The target is an ankyrin from Streptomycetaceae, possibly a single domain of the protein.

Target sequence: MNSALYPDLAAAGSLAVALERLAAELAVDLTVVPGDWGASASAAIAASVPARGPLSVHIGAEARRFVVSGWSQGVQLITGATSDLSDVVRAGVAWGEGRSLRDLRRLLPFLGFTELAEAHERGPAAAVDVQWRLMREWAATKPDFPEFGLLVEAAHAEPRLRQLYPISSHWTLGFNVSTGVPSRVATAVVPAYEGSPYRVQKFLHAGLICEADTAEEAVAFAVAHLPTDLGPAVAGVVDL

Starting minibinder sequence: MDNLQVFVYRDEDGDLYVDVRLDDDDDEITVEAGSTEPQEFRLGNRYIVLVKVDDDGNPKIKVRELP

Folding the sequences together gives this model.
């Protein structure tokens, strides 16, 4: 820990103790728990609402900077950075109380969230809808890879895929059964590229099922291999 | 804070992977989250991504800006 950048942490002995002392000075009740990146350089503030994980905080090495991240049900909802440790205390309280993302940003302007993060707060159907729109918008910015755009549009047109949570990994379009991470795809499609056909897969990057000449054909094959009782994507993590 | 896309998944063998894509450009990495010691990976010319698993097998990711 660089004591020139973090004299308050050096005086306290750790980020966790510095947070506890500052909370006491501010007459704020919070529970500090271990951080993920070492006792001196990280800490977290427990949340009192079941869906929210602790607000994590770690320090920057090159400049005075407290980086915060708040996760809920496998989704990063809020992030931010500040040089003021009192901001971290106030963020931990507000996050832990379950304040909405808009309220968090209003109270603490150093915090940020995306439209997708806000959609996750409304529920998995909203998250799926927004993620599809963002995916379609992103594909439209890639005119040099039309096979990907054709795949995204064909998949969005298909109700059994549109209800799943789409992700892109190295241009492979995966269809997740849950909206949080870690996740598992129900199926995935690799777009055609440089003479290679579309490939329908069991896993995101493995498990070839078949090949297809068009995006629409690939989507039809993907749907044919879905479990018959598969419903819309659910909130949270489907890992084991 | 920059707009990073983070995705975490298990492959066919159950091995845990982290995929990170930077802003709307094509810089993207996929790395295995298999070590309890932090492993560093470069994302484009701007970031180092640190990846590890905790003792419960949960992935932990943080991003450090290159000088």
């Amino acid at each position: 820990m660089n004591s020139a950048l973090y004299p308050d942490l050096a005086a306290a002995g750790s980020l966790a103790v510095a947070l506890e002392r500052l909370a006491a000075e501010l007459a704020v009740d919070l529970t500090v728990v271990p951080g993920d990146w070492g006792a001196s350089a990280s800490a977290a503030i427990a949340a009192s609402v079941p869906a929210r994980g602790p607000l994590s905080v770690h320090i920057g090495a090159e400049a005075r900077r407290f980086v915060v991240s708040g996760w809920s049900q496998g989704v990063q909802l809020i992030t931010g950075a500040t040089s003021d440790l009192s901001d971290v205390v106030r963020a931990g309280v507000a996050w832990g109380e379950g304040r909405s993302l808009r309220d968090l940003r209003r109270l603490l302007p150093f915090l940020g969230f995306t439209e997708l993060a806000e959609a996750h707060e409304r529920g998995p159907a909203a998250a799926v809808d927004v993620q599809w729109r963002l995916m379609r918008e992103w594909a439209a910015t890639k005119p040099d890879f039309p096979e990907f755009g054709l795949l995204v549009e064909a998949a969005h047109a298909e109700p059994r895929l549109r209800q799943l949570y789409p992700i892109s990994s190295h241009w492979t379009l995966g269809f997740n059964v849950s909206t949080g991470v870690p996740s598992r795809v129900a199926t995935a499609v690799v777009p055609a590229y440089e003479g290679s056909p579309y490939r329908v897969q069991k896993f995101l990057h493995a498990g070839l099922i078949c090949e297809a000449d068009t995006a629409e054909e690939a989507v039809a094959f993907a749907v044919a291999h879905l479990p018959t009782d598969l419903g819309p994507a659910v909130a949270g993590v489907v890992d084991l | 804070m920059d707009n990073l896309q983070v995705f975490v998944y298990r492959d066919e063998d159950g091995d845990l992977y982290v995929d990170v894509r930077l802003d709307d450009d094509d810089d993207e990495i996929t790395v295995e989250a298999g070590s309890t010691e932090p492993q560093e990976f470069r994302l484009g010319n701007r970031y180092i991504v640190l990846v590890k698993v905790d003792d419960d097998g949960n992935p932990k990711i943080k991003v450090r800006e290159l000088p």

Every structure and binding outcome here is predicted, not measured.

The first candidate introduces p.Met1Leu, p.Tyr9Trp and p.Lys52Met into the starting binder, the initial working design. Met1 grazes target Arg65 and Thr79, Tyr9 rests on target Leu204 and His205, and Lys52 lies against target Trp37 while hydrogen-bonding to the neighboring Asp36 backbone. Per the model, the substitutions probably lower affinity. Trp9 keeps the same partners and Leu1 disengages. Met52 still packs but lacks an amine for the hydrogen bond, a possible cost.

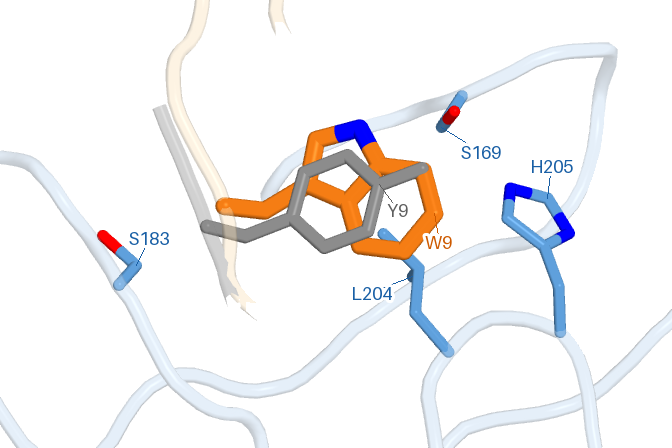
Binder p.Tyr9Trp (old side chain gray, new orange) beside target Leu204 and His205 (blue). Here and below, any dashes link polar atoms that lie close in one sampled model; the discussion ignores those that don't recur across predictions.

Candidate 2 combines p.Asp11Thr, p.Lys52Met and p.Lys62Phe. Asp11 has no stable partner, Lys52 bonds to target Asp36, and Lys62 meets target Trp37 and His58. In the modelled complex, the change is strongly affinity-reducing. Although Phe62 also reaches target Ser56, Val67 and Ser69, the Asp36 bond disappears, as does the backbone bond from binder Val8 to target Ser183. Added packing apparently does not compensate.

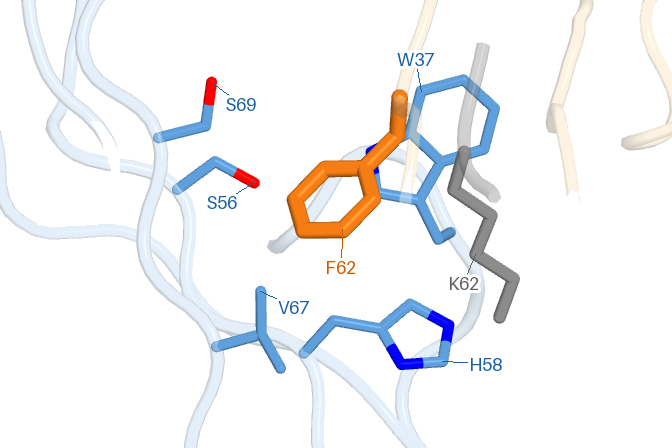
Binder p.Lys62Phe with target Trp37, His58, Val67 and Ser69.

Candidate 3 carries p.Asp19Pro, p.Leu50Phe and p.Ile61Tyr. Asp19 hydrogen-bonds to target Ser169; Leu50 sits on target Trp37, which Ile61 brushes. The variant is predicted to perform far worse than the working design. It cannot be placed reliably on the target, though proline, lacking a backbone NH, may disrupt the second strand.

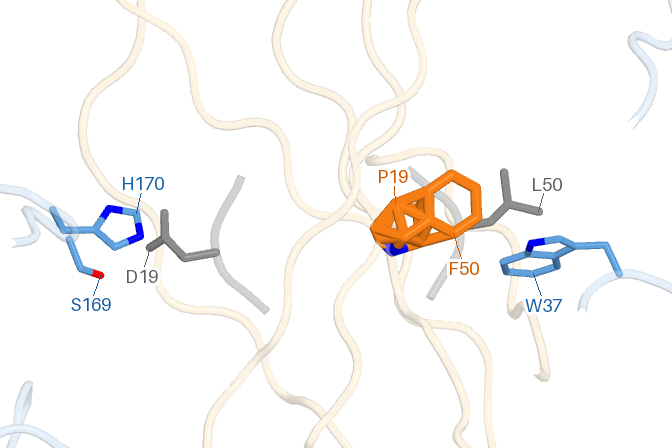
Binder p.Asp19Pro and p.Leu50Phe overlaid on the earlier pose, with target Trp37, Ser169 and His170.

Candidate 4 pairs p.Arg21Ile with p.Asp24Asn. Arg21 contacts target Trp138 and bonds to the target Ser168 backbone, while loop residue Asp24 skims target Lys142. Computed affinity probably falls sharply. Asn24 takes up Trp138, but Ile21 makes only glancing contact. First-strand contacts with target Val181 and Ser183 are also lost, suggesting poorer seating.

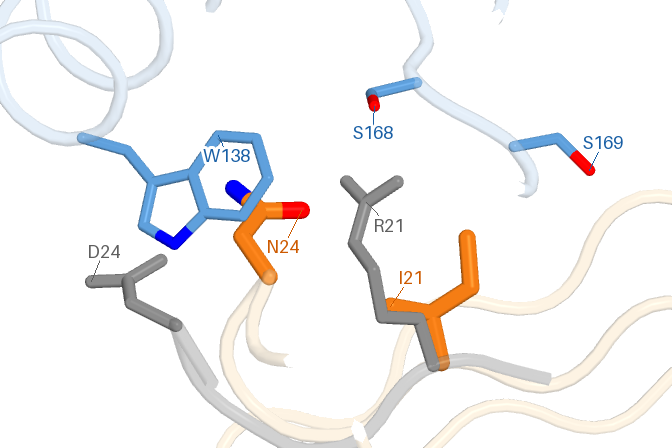
Binder p.Asp24Asn and p.Arg21Ile near target Trp138, Ser168 and Ser169, with the old binder overlaid on the new pose.

Candidate 5 introduces p.Asp19Glu, p.Arg21Leu and p.Asp26Asn. Asp19 and Arg21 engage target Ser169, Ser168 and Trp138, and Asp26 forms a salt bridge with target Lys142. The combination is predicted to be strongly affinity-reducing. No dependable binding geometry emerges; lengthening one acid and neutralizing the other may spoil their polar pairings.

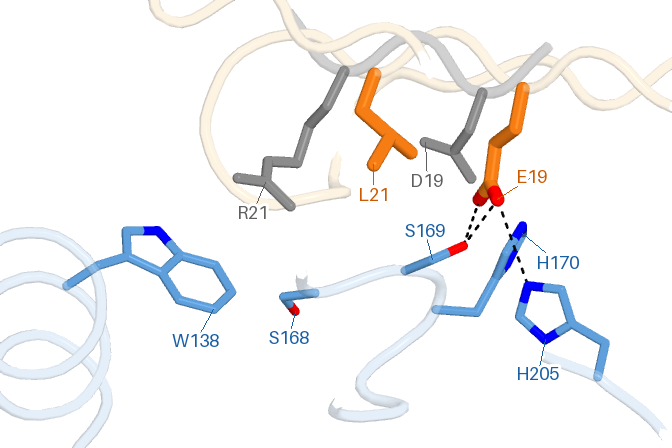
Binder p.Asp19Glu and p.Arg21Leu with target Trp138, Ser168, Ser169 and His170.

Candidate 6 contains p.Phe7Leu and p.Glu28Gln. Phe7 lies among target Ile167, Asn176, Val181, Ser183 and Leu204, and Glu28 bonds to the target His170 backbone. In the prediction, it performs worse than the working design. Leu7 contacts target Ile167 and Ser169, while Gln28 still hydrogen-bonds but no longer packs against His170. Losing the carboxylate beside that histidine may matter.

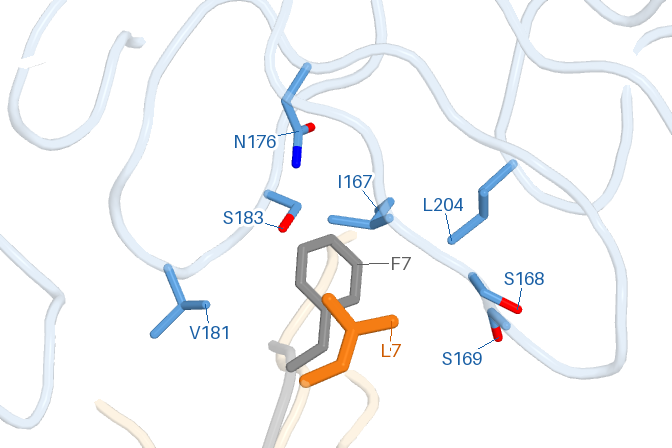
Binder p.Phe7Leu among target Ile167, Val181, Ser183 and Leu204.

Candidate 7 combines p.Val8Trp and p.Lys52Phe. Val8 fits against target Val181 and Pro182 and bonds to the adjacent Ser183 backbone; Lys52 engages target Asp36 and Trp37. Per the model, affinity probably drops greatly. The binder's placement is uncertain, but tryptophan may be too bulky here, and phenylalanine cannot supply lysine's hydrogen bond.

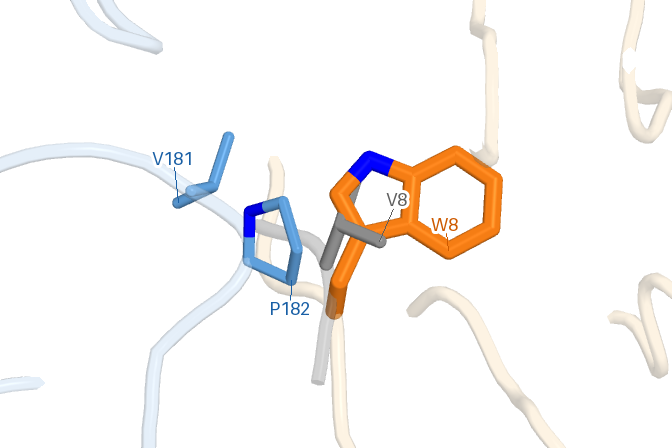
Binder p.Val8Trp beside target Val181 and Pro182.

Candidate 8 carries p.Pro38Leu and p.Pro67Asn. Loop residue Pro38 rests on target Trp37, and terminal Pro67 just reaches target Glu62. For the modelled complex, this is a strongly affinity-reducing change. Leu38 retains Trp37 and Asn67 has no stable partner, so the contacts do not explain the size of the loss.

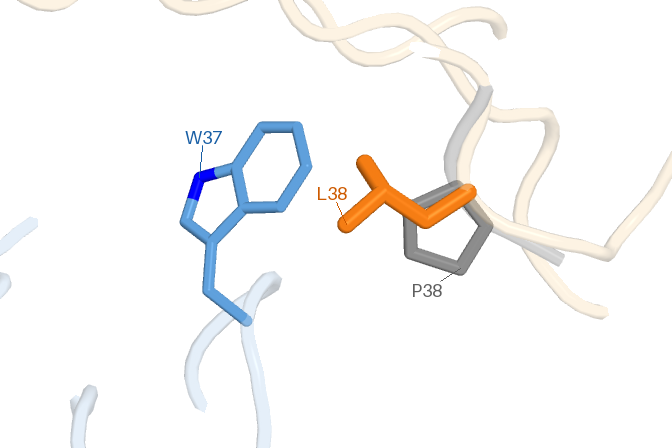
Binder p.Pro38Leu beside target Trp37.

Candidate 9 introduces p.Phe7Ala, p.Lys62Asn and p.Leu66Lys. Phe7 occupies the patch around target Ile167, Lys62 meets target Trp37 and His58, and Leu66 has no lasting contact. The variant is predicted to perform better and becomes the working design. Ala7 and Lys66 touch the target only lightly, while Asn62 keeps Trp37 and hydrogen-bonds to target Ser69. The binder shifts, giving up its Val8 backbone bond but bringing Met1 onto target Thr79 and Thr114, and Val6 onto target Val181. Smaller side chains may permit this reseating, although no substitution is tested alone.

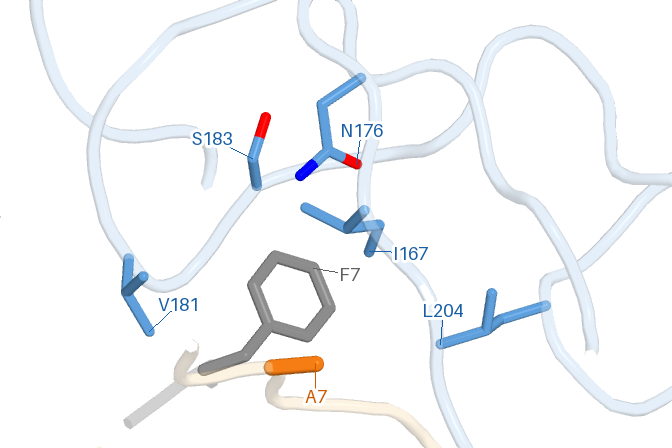
Binder p.Phe7Ala with target Ile167, Val181, Ser183 and Leu204.

Candidate 10 adds p.Pro59Tyr and p.Pro67Tyr. These prolines contact target Pro182 and Arg65, respectively. According to the model, the pair probably lowers affinity substantially. Tyr67 extends to target Val67 and Ala81, but Tyr59 loses contact. Pro59 may provide a close fit or backbone restraint that tyrosine cannot.

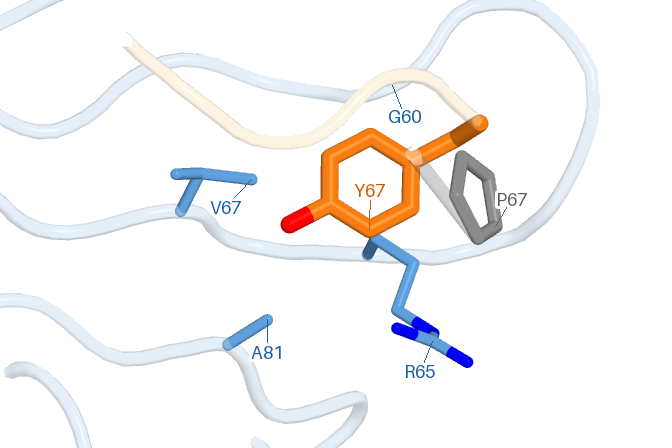
Binder p.Pro67Tyr with target Arg65, Val67 and Ala81.

Candidate 11 pairs p.Lys52Val with p.Ile61Val. Lys52 engages target Asp36 and Trp37, while Ile61 grazes target Trp37, Trp71 and Val181. The change is computed to be affinity-reducing. Val61 remains marginal, and Val52 keeps Trp37 without bonding to Asp36, again suggesting a role for the lysine amine.

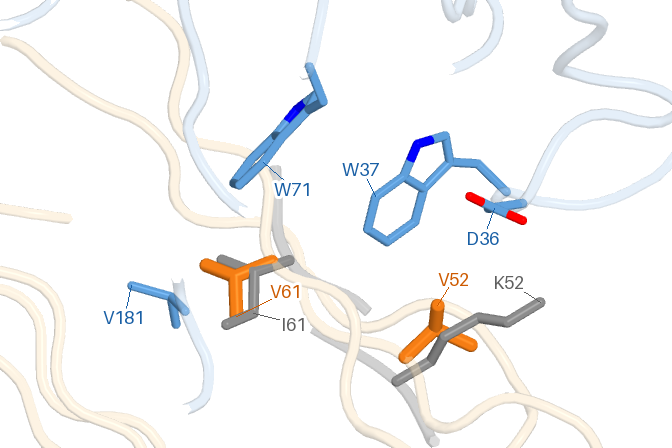
Binder p.Lys52Val and p.Ile61Val with target Asp36, Trp37 and Trp71.

Candidate 12 contains p.Arg21Val, p.Asn58Asp and p.Val63Ile. Arg21 contacts target Trp138 and Ser168, Asn58 brushes target Asp239, and the Val63 backbone bonds to target Gln76. Predicted performance is on par with the working design, which is retained. Val21 keeps Trp138 and Ile63 keeps the backbone bond, but Asp58 sits near the like-charged Asp239. New hydrogen bonds from binder Asp19 and Glu28 to target His170 may offset that repulsion.

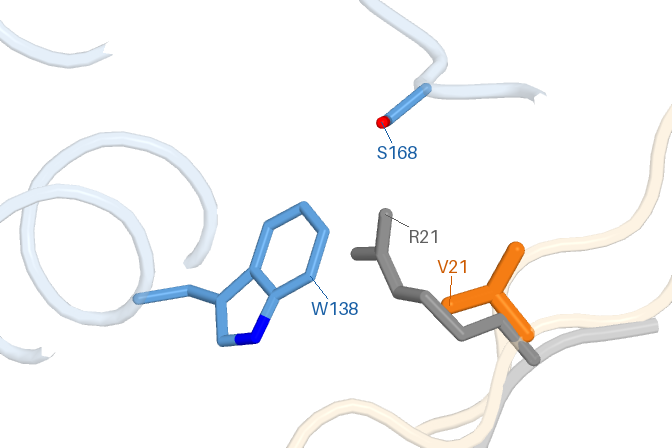
Binder p.Arg21Val beside target Trp138 and Ser168.

Candidate 13 carries p.Asp19His, p.Glu28Ser and p.Glu65Tyr. The original acids hydrogen-bond to target Ser169, His170 and Arg65, respectively, Glu65 through its backbone. Per the model, affinity probably falls steeply. His19 packs without hydrogen bonding, Ser28 scarcely reaches His170, and Tyr65 detaches. The loss of polar pairing is a plausible cause.

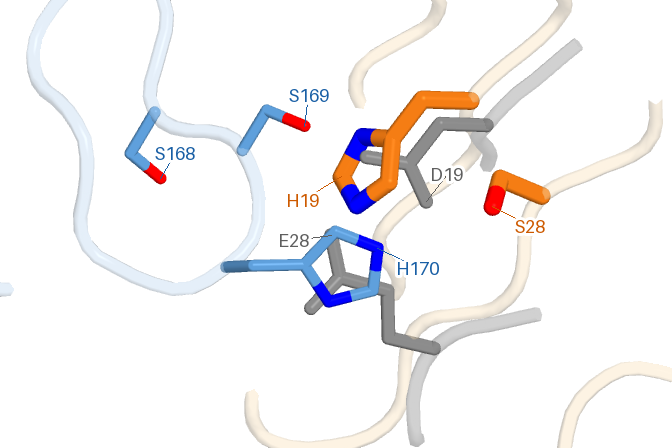
Binder p.Asp19His and p.Glu28Ser with target Ser168, Ser169 and His170.

Candidate 14 combines p.Asp19Tyr and p.Arg21Phe, replacing the partners of target Ser169, Ser168 and Trp138. For the binder in complex, the predicted change is strongly affinity-reducing. No trustworthy arrangement is obtained. Aromatic rings side by side on this strand may crowd the target's serines.

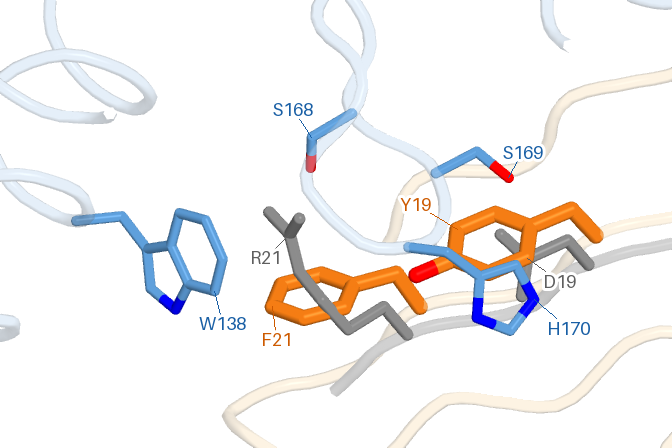
Binder p.Asp19Tyr and p.Arg21Phe with target Trp138, Ser168, Ser169 and His170.

Candidate 15 introduces p.Asp2Glu, p.Val51Lys and p.Glu65Trp. Asp2 skims target Thr114, Val51 skims target Trp37, and the Glu65 backbone bonds to target Arg65. The variant is expected to perform far worse than the working design. The binder moves, with Glu2 still peripheral, Lys51 against Trp37 and Trp65 disengaged. As with tyrosine, an aromatic residue at position 65 may unseat the strand's end.

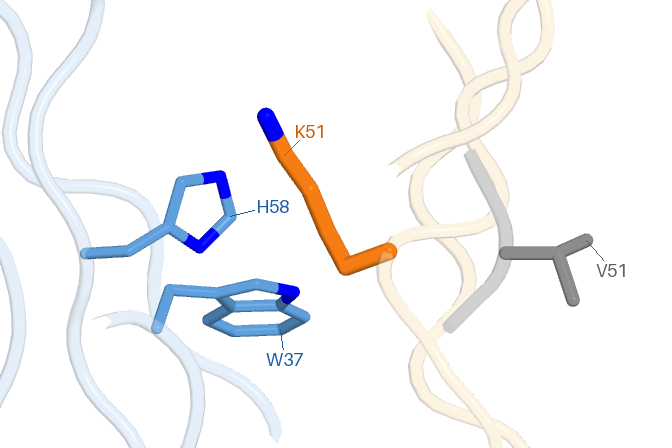
Binder p.Val51Lys near target Trp37 and His58, with the old binder overlaid on the new pose.

Candidate 16 contains p.Ala7Met, p.Arg21Trp and p.Lys66Asp. Ala7 lightly touches target Ile167 and Leu204, Arg21 engages target Trp138 and Ser168, and Lys66 grazes target Arg65. Modelled affinity probably declines greatly. The complex is too uncertain to assign contacts, though added bulk at positions 7 and 21 could obstruct docking.

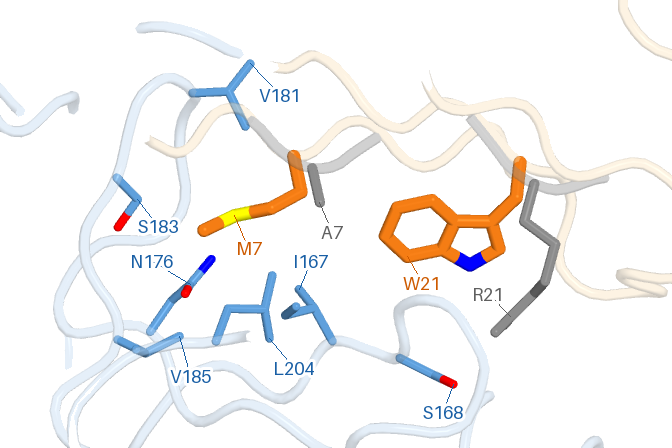
Binder p.Arg21Trp and p.Ala7Met with target Ile167, Ser168, Val181 and Leu204.

Candidate 17 pairs the loop substitutions p.Asn3Gln and p.Asp23Phe. Asn3 just reaches target Thr114 and Leu134, while Asp23 lies against target Trp138 and bonds to it through the backbone. The change is predicted to be affinity-enhancing and is carried forward. Gln3 packs against Thr114 and Leu134 and hydrogen-bonds to the threonine; Phe23 covers target Gln131, Met135 and Trp138. Glutamine's longer reach and a ring on this largely nonpolar helix face may both contribute.

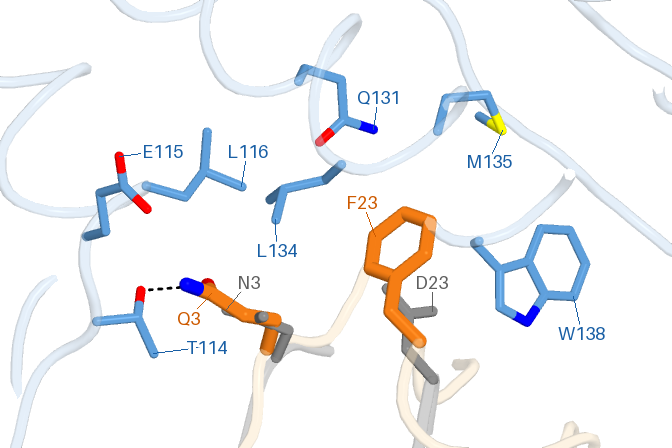
Binder p.Asp23Phe and p.Asn3Gln with target Thr114, Gln131, Leu134, Met135 and Trp138.

Candidate 17 is the best overall and is predicted to bind far better than the starting design. It carries p.Asn3Gln, p.Phe7Ala, p.Asp23Phe, p.Lys62Asn and p.Leu66Lys.

Final sequence: MDQLQVAVYRDEDGDLYVDVRLFDDDDEITVEAGSTEPQEFRLGNRYIVLVKVDDDGNPKINVREKP

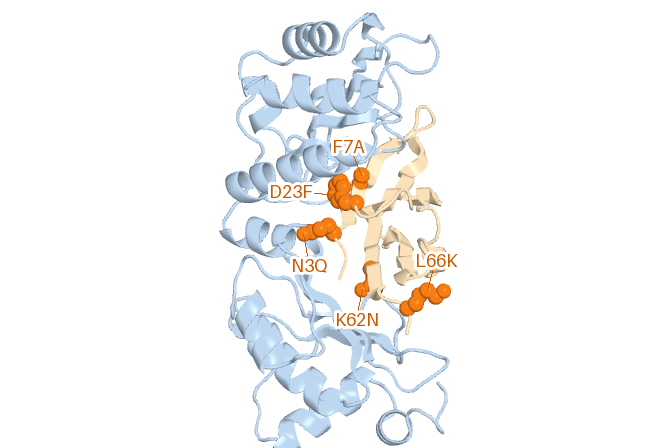
The final complex, with the target pale blue, the binder pale orange and side chains differing from the start as orange spheres.

The predictions favor an aromatic residue at binder position 23 against target Met135 and Trp138, together with a long amide at position 3 reaching target Thr114. They also favor binder Ala7, Asn62 and Lys66 as a set, although the bond from Asn62 to target Ser69 does not persist in the final complex. Individual contributions within either group remain unresolved.

The favored interface retains acids at binder positions 19 and 28 for target Ser169 and His170, and at position 26 for target Lys142. Binder Pro38, Leu50, Lys52 and Lys60 surround target Trp37, with Lys52 also donating a hydrogen bond to the target Asp36 backbone. Compact, nonpolar binder Val6 and Val8 meet target Val181, and the backbones of binder Val63 and Glu65 bond to target Gln76 and Arg65. Position 21 accepts arginine or, in one combination, valine against target Trp138.

Although substitutions are always tested in groups, the predictions argue against replacing binder Asp19, Glu28 or Lys52, exchanging its prolines, or placing aromatic residues at positions 8, 21 or 65. Extra packing alone is a poor guide, since several bulkier side chains reach more of the target in candidates predicted to bind much less well.